Student: A tyrosine on one of this target's loops lies between two helices of the starting binder. The target is a glycine cleavage T C-terminal barrel domain-containing protein, and the binder is a 93-residue minibinder.

Target sequence: MTCLTLDDPDAIALDRTPILDGETTVGYVTSAEYGYSVGRCIAYGYLPTEYTDPGTSLEIQYENERYAATVRETPLFDPDGDRL

Starting binder: GFSRKEQIALAKLLLAPFIRAGLFSPKQARKIIREFRKEIRNKPRLPKSQFKKIFLAVIKRAIPGINEKRLERLFEAEFGEAYRRALRSRRRQ

Here is the predicted structure of the unmutated complex.
């Protein structure tokens, strides 16, 4: 599972949305939450391994709008609570 | 009461189901968040009742003619889960 942050700090992350590289769907968002440390909504989803390098620029689509997102080091959230 | 960071987190978590319910678009939601951030700039901590009042006022101002009864119902229906998620996210960060 891969973590993405939305580039616009005021953008809202939505679950069940496709992740795009250009015009190609490369993955999907499965859940979303708020990242206090990064000050942005966070999207979690599945991506092929060639798209998972931190810093990779992708887009998340909702209806006819696209929202810039950046792949982050995984996991951004550590269940043990000491990473972020 | 809710700190400014908690108020922003809660607002963003509430706006997601509002968008899904068709109250407004993601673009409108970004406008709402920007206006809400300005509104709470000098309010470092708010109780739920004041948070609700300010948040809904910002939405009504940003979207004239919004169905106010539906907005109120959705707020009450979604607030509890959004609040729990905001608290969980804070603890993990």
């Amino acid at each position: 599972m891969t973590c993405l942050t939305l580039d616009d700090p005021d953008a809202i992350a939505l679950d069940r949305t496709p992740i795009l590289d250009g015009e190609t769907t490369v993955g999907y968002v499965t859940s979303a939450e708020y990242g206090y440390s990064v000050g942005r909504c966070i999207a979690y989803g599945y991506l092929p391994t060639e798209y998972t390098d931190p810093g990779t620029s992708l887009e998340i689509q909702y209806e006819n709008e696209r929202y810039a997102a950046t792949v982050r080091e995984t996991p951004l959230f550590d269940p043990d609570g000491d990473r972020l | 009461g809710f700190s400014r960071k908690e108020q922003i987190a809660l607002a963003k978590l509430l706006l997601a189901p509002f968008i899904r319910a068709g109250l407004f678009s993601p673009k409108q939601a970004r406008k709402i968040i920007r206006e809400f951030r300005k509104e709470i700039r000098n309010k470092p901590r708010l109780p739920k009742s004041q948070f609700k009042k300010i948040f809904l006022a910002v939405i009504k101002r940003a979207i004239p003619g919004i169905n106010e009864k539906r907005l109120e119902r959705l707020f009450e229906a979604e607030f509890g889960e959004a609040y729990r998620r905001a608290l969980r996210s804070r603890r993990r960060q």

Tutor: That is the target's Tyr36, flanked by binder helices 1 and 4. Helix 2 faces the loop around the target's Asp10. Every structure and binding change here is computed by a prediction model, not measured. Each design is compared with its parent, the best so far.

Student: Binder Ala86, in helix 4, makes a backbone hydrogen bond to the target's Tyr36. With Ala86→Met, would binding suffer?

Tutor: No, it is predicted to improve, and this becomes the parent. Met86 rests against Tyr36, and binder Glu6 now touches it too. A long, flexible, nonpolar side chain probably covers the ring better than a methyl group can.

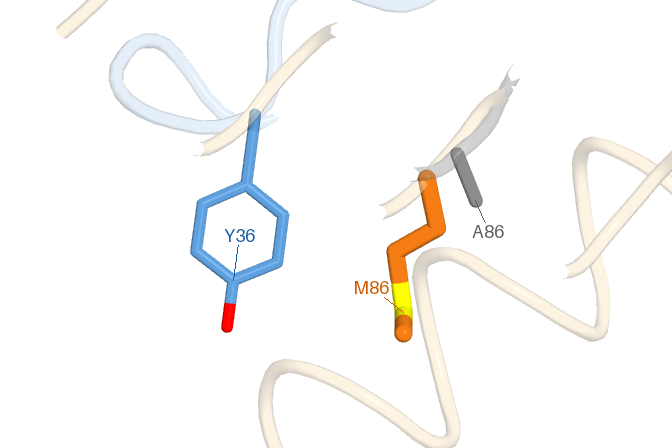
Ala86→Met beside the target's Tyr36, with the old side chain gray, the new one orange and target residues blue. Dashes in these pictures mark polar contacts in a single prediction; a bond that most other predictions lack is treated as absent in the text.

Student: Binder Leu13, in helix 1, leans on the target's Tyr34. Should I worry about Leu13→Phe?

Tutor: Yes, predicted binding worsens, so leucine stays. Phenylalanine touches the target's Glu33 as well as Tyr34, but helix 2 loses contacts with the target's Ala11 and Tyr67. The larger ring may nudge the binder out of place.

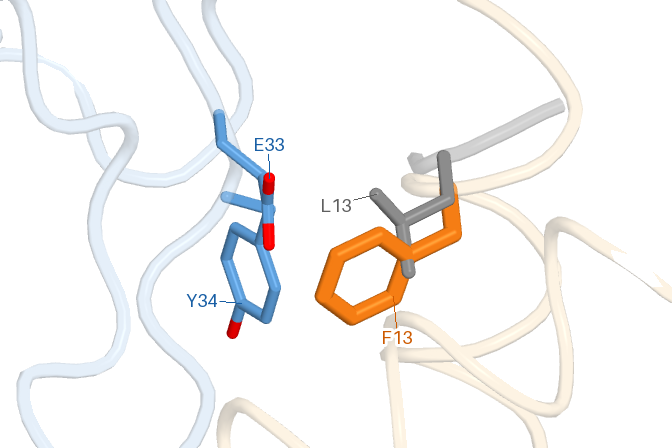
Leu13→Phe with the target's Glu33 and Tyr34.

Student: Binder Lys12, in helix 1, forms a salt bridge with the target's Asp10, hydrogen-bonds to its Pro9 and Gly39 backbones, and touches its Ile12 and Tyr34. Is the effect of Lys12→Glu positive, negative or null?

Tutor: Negative, in the model, and it is dropped. Glutamate keeps only the Tyr34 contact and brings a negative charge close to Asp10, so repulsion is a likely cause.

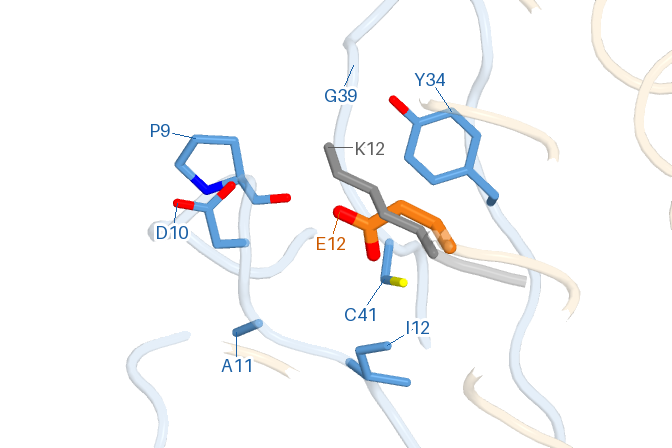
Lys12→Glu with the target's Pro9, Asp10, Ile12, Tyr34 and Gly39.

Student: Binder Lys5, in helix 1, lies along the target's Tyr36. Does Lys5→Trp improve, impair or maintain binding?

Tutor: It is expected to impair it severely, so Lys5 remains. The model cannot place this binder reliably, which leaves no contacts to interpret. Perhaps a rigid indole does not fit where a slender lysine does.

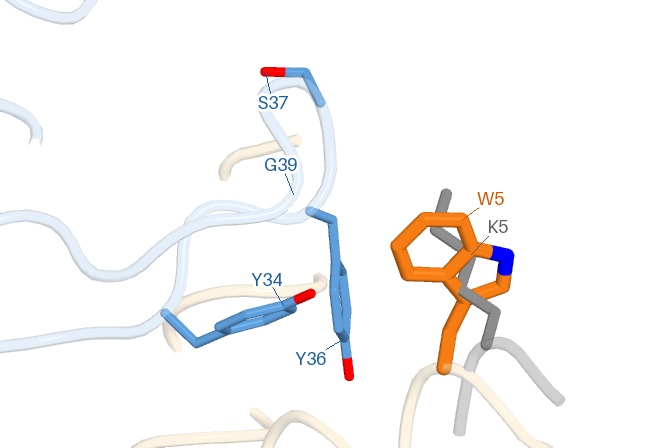
Lys5→Trp near the target's Tyr34, Tyr36 and Ser37.

Student: Binder Arg85, in helix 4, only grazes the target's Ala32. Would swapping the parent for Arg85→Pro be a gain?

Tutor: No, a large predicted setback, with no trustworthy binding position. So slight a contact hardly explains that. Proline lacks the backbone NH a helix needs, and probably distorts helix 4.

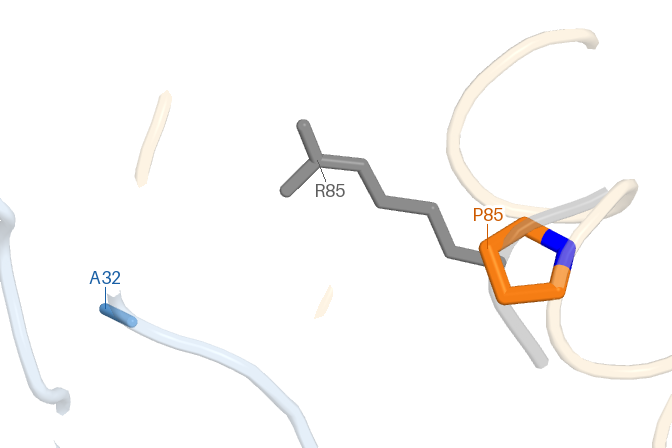
Arg85→Pro, laid onto the parent's pose, near the target's Ala32.

Student: Binder Arg20, in helix 1, touches the target's Leu14 and holds its Asp15 by a salt bridge and a backbone hydrogen bond. Binder Ile33, in helix 2, touches the target's Asp10. Would Arg20→Lys/Ile33→Leu hurt binding?

Tutor: Yes, badly, according to the prediction. The binder's placement becomes uncertain, and neither substitution is kept. Lysine offers fewer hydrogen-bond donors than arginine, and leucine branches differently from isoleucine, but since both change together, neither can be singled out.

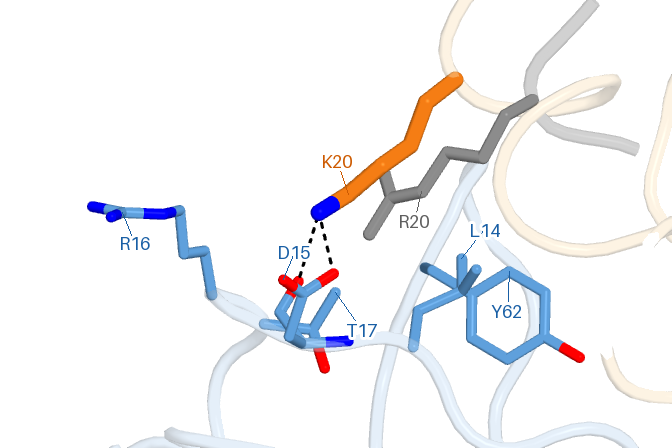
Arg20→Lys with the target's Leu14, Asp15 and Tyr62.

Student: Binder Ala9, in helix 1, sits against the target's Tyr34 and Tyr36. Is Ala9→Met cause for concern?

Tutor: Yes, computed binding is far worse and no convincing complex emerges, so alanine stays. The helix probably runs too close to those rings to admit a longer side chain.

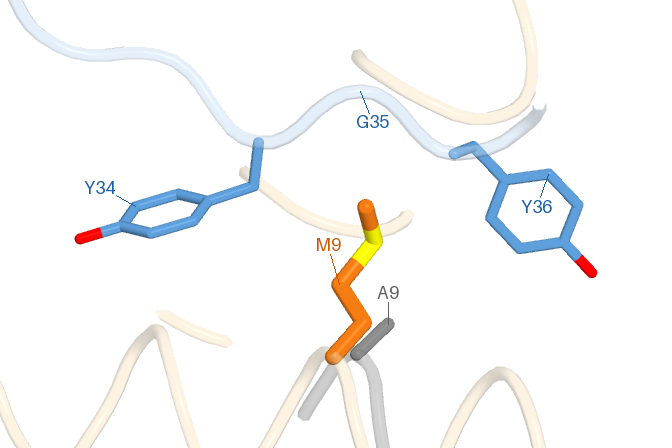
Ala9→Met with the target's Tyr34, Gly35 and Tyr36.

Student: Binder Arg34, in helix 2, just brushes the target's Asp8 and Asp10. Is Arg34→Trp positive, negative or null?

Tutor: Strongly negative in the prediction, which finds no dependable pose, so the parent stands. Positive charge near the aspartates may help, but such faint contacts do not account for the size of the loss.

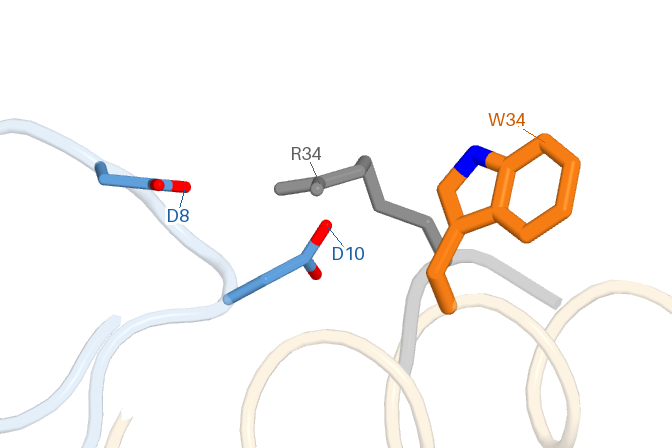
Arg34→Trp near the target's Asp8 and Asp10.

Student: Binder Ser89, in helix 4, hydrogen-bonds to the backbone of the target's Tyr34 and Tyr36. What is your estimate for Ser89→Arg?

Tutor: It likely impairs binding greatly, and is set aside. The modelled placement is again unreliable. Serine's short hydroxyl bonds at close range, where a long arginine probably has no room.

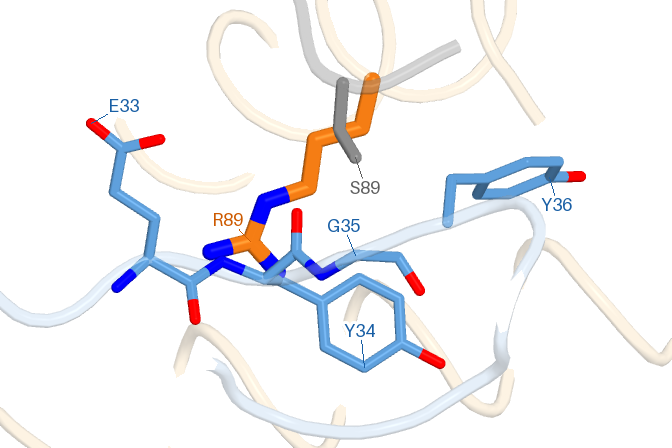
Ser89→Arg, laid onto the parent's pose, with the target's Glu33, Tyr34 and Tyr36.

Student: Back to binder Arg34, at the fringe of the target's Asp8 and Asp10. Would Arg34→Tyr be an advance on the parent?

Tutor: No, it is a large step back in predicted binding, and arginine stays. The tyrosine scarcely reaches Asp10, and binder Lys12 loses its salt bridge to that residue. Both aromatic replacements remove a positive charge beside an acidic loop, though the contacts leave the cause unsettled.

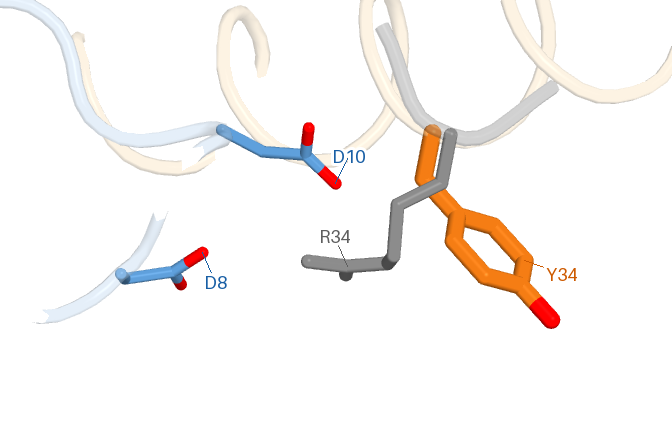
Arg34→Tyr near the target's Asp8 and Asp10.

Student: Binder Lys12 still bonds to the target's Pro9, Asp10 and Gly39 and touches its Ile12 and Tyr34. Binder Arg90, in helix 4, rests on the target's Tyr36. With Lys12→Val/Arg90→Lys, would binding suffer?

Tutor: No, the model has it improving, and both substitutions join the parent. Val12 contacts only Tyr34, while Lys90 stays on Tyr36. Binder Lys27 gains contact with the target's Glu65, and binder Gln93 with Tyr36. The credit cannot be divided, but Lys12's polar bonds appear dispensable here. That suggests glutamate's trouble was its charge rather than those lost bonds.

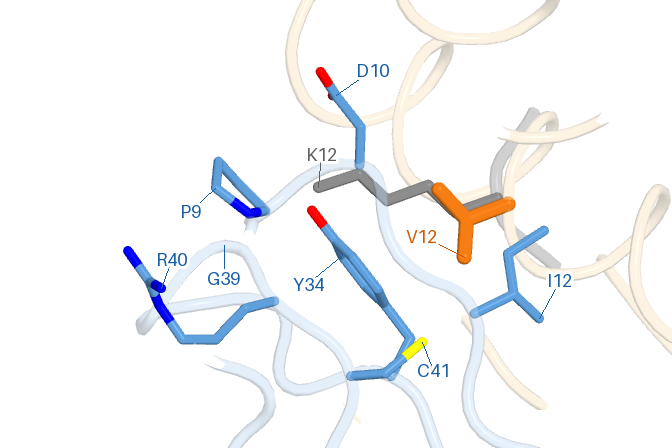
Lys12→Val with the target's Pro9, Asp10, Ile12, Tyr34 and Gly39.

Student: Binder Ser89 keeps its hydrogen bonds to the target's Tyr34 and Tyr36 backbone. Should Ser89→Trp worry me?

Tutor: Yes, predicted binding falls sharply, so serine is retained. Tryptophan touches the target's Tyr36 and Asp80, but those hydrogen bonds vanish. Binder Lys5, Glu6 and Leu13 leave the two tyrosines, while binder Val12 and Arg20 reach the target's Leu84. The binder seems to shift, again suggesting too little space for a large side chain.

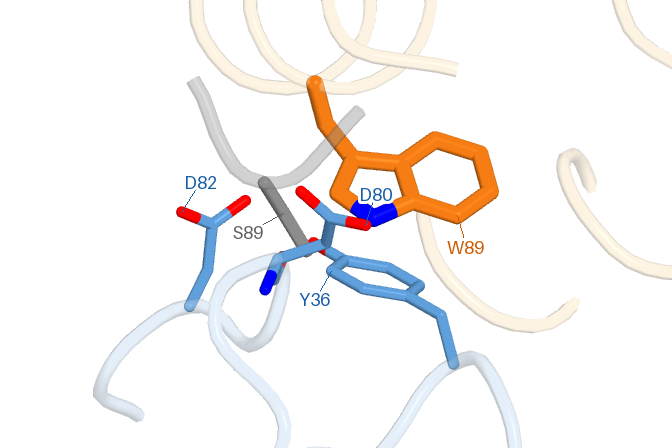
Ser89→Trp, with the parent laid onto the new pose, near the target's Tyr36, Asp80 and Asp82.

Student: Binder Pro26, in helix 2, touches the target's Tyr62 and Tyr67. Is Pro26→Met positive, negative or null for affinity?

Tutor: Positive, as computed, and it becomes the parent. Methionine keeps both tyrosines and extends to the target's Ile12 and Leu14, probably filling a hydrophobic patch that proline only partly covers. Binder Ile33 also gains contact with Ile12, and binder Arg37 bonds to the target's Pro9 backbone. The gain comes even though binder Arg34 loses the salt bridges to the target's Asp8 and Asp10 that it has in the previous parent.

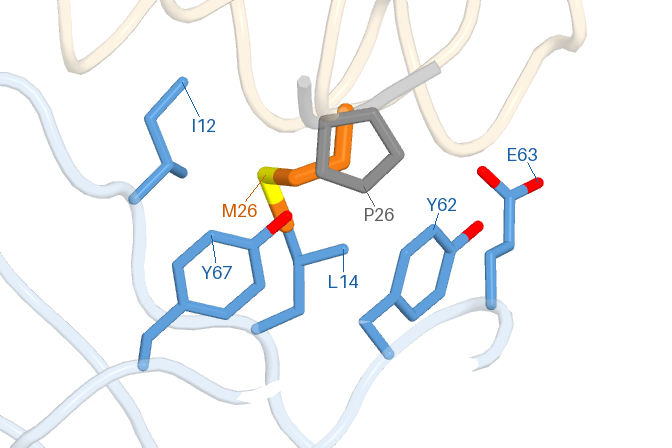
Pro26→Met with the target's Ile12, Leu14, Tyr62 and Tyr67.

Student: Binder Ala9 still nestles against the target's Tyr34 and Tyr36. Would Ala9→Tyr improve, impair or maintain binding?

Tutor: It is expected to impair it heavily, and is not kept. The new ring touches both tyrosines, but binder Leu13 and Ser89 lose their hold on Tyr34, and binder Met86 leaves Tyr36. As with methionine here, extra bulk probably forces the surfaces apart.

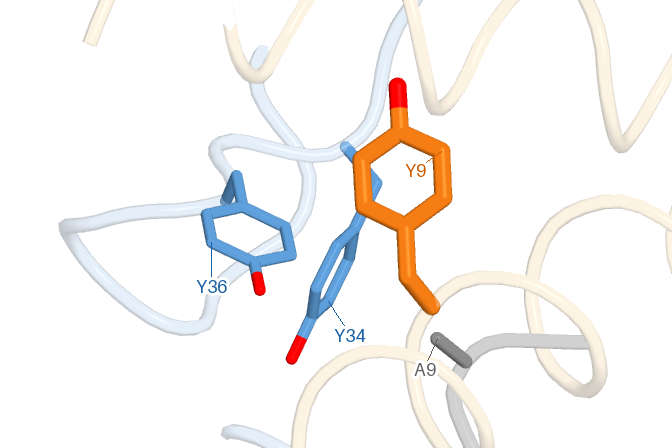
Ala9→Tyr with the target's Tyr34 and Tyr36.

Student: Binder Ile33 now touches the target's Asp10 and Ile12. Would trading the parent for Ile33→Lys help?

Tutor: No, that is a major predicted setback, so isoleucine stays. Lysine forms a salt bridge with Asp10 and a hydrogen bond to the target's Pro9 backbone, but gives up Ile12. Binder Arg37 loses its own bond to Pro9, binder Arg30 leaves the target's Tyr67, and binder Met86 leaves Tyr36. The new polar bonds apparently cannot replace isoleucine's nonpolar fit.

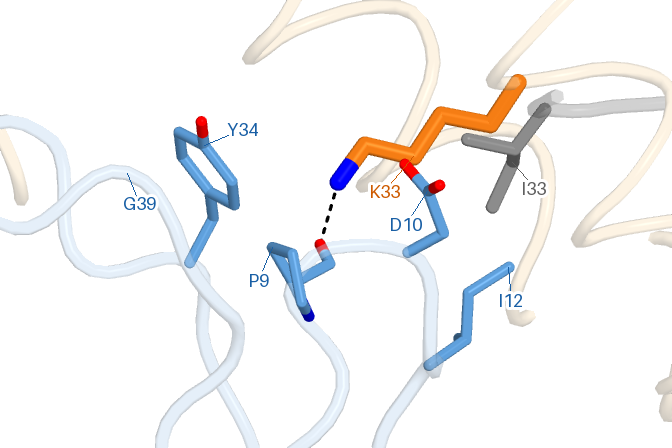
Ile33→Lys with the target's Pro9, Asp10 and Ile12.

Student: Binder Ser3, in the loop before helix 1, makes only glancing contact with the target's Tyr36. Would Ser3→Asn cost any binding?

Tutor: No, predicted binding holds about steady, and the parent is unchanged. Asparagine is just as peripheral, which probably explains why this polar exchange matters little.

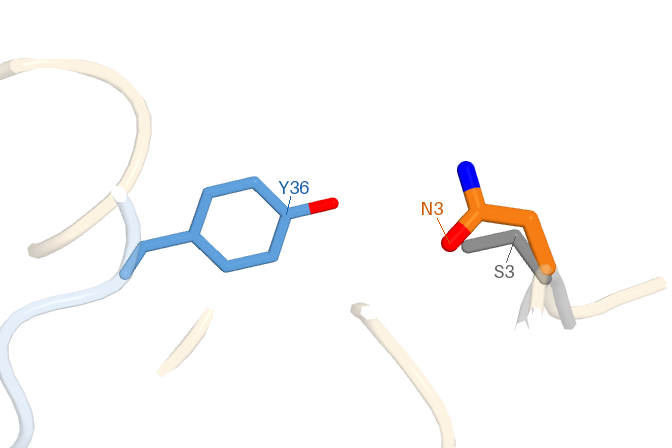
Ser3→Asn near the target's Tyr36.

Student: Which design comes out best overall?

Tutor: The one carrying Lys12→Val/Pro26→Met/Ala86→Met/Arg90→Lys. Its predicted binding is far better than the starting binder's, and the model is confident in its interface.

Final binder: GFSRKEQIALAVLLLAPFIRAGLFSMKQARKIIREFRKEIRNKPRLPKSQFKKIFLAVIKRAIPGINEKRLERLFEAEFGEAYRRMLRSKRRQ

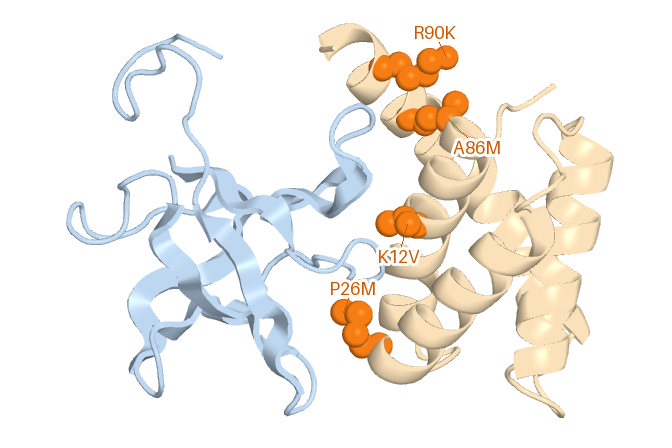
The whole final complex, with the target pale blue, the binder pale orange and the side chains that differ from the start as orange spheres.

Student: So what does this target want from a binder?

Tutor: The predictions favor close cover of the target's Tyr34 and Tyr36. That means small binder residues at the tight spots, Ala9 and the hydrogen-bonding Ser89, with aliphatic Val12 and Leu13 on Tyr34, and flexible Lys5, Met86 and Lys90 around Tyr36.

They also favor nonpolar side chains on the target's Ile12, Leu14, Tyr62 and Tyr67. Binder Met26 spans that patch, with Leu15, Ile19 and Ile33 alongside. Around it, binder Arg20, Arg30, Arg37 and Arg92 pair with the target's Asp15, Asp8, Asp10 and Glu33 respectively, though those pairings are not tested individually.

In the binder, the predictions argue against bulk at positions 9 and 89, aromatic replacements at 5, 13 and 34, negative charge at 12, lysine at 33 and proline at 85. In these models, a new contact is a poor trade when it displaces those around it.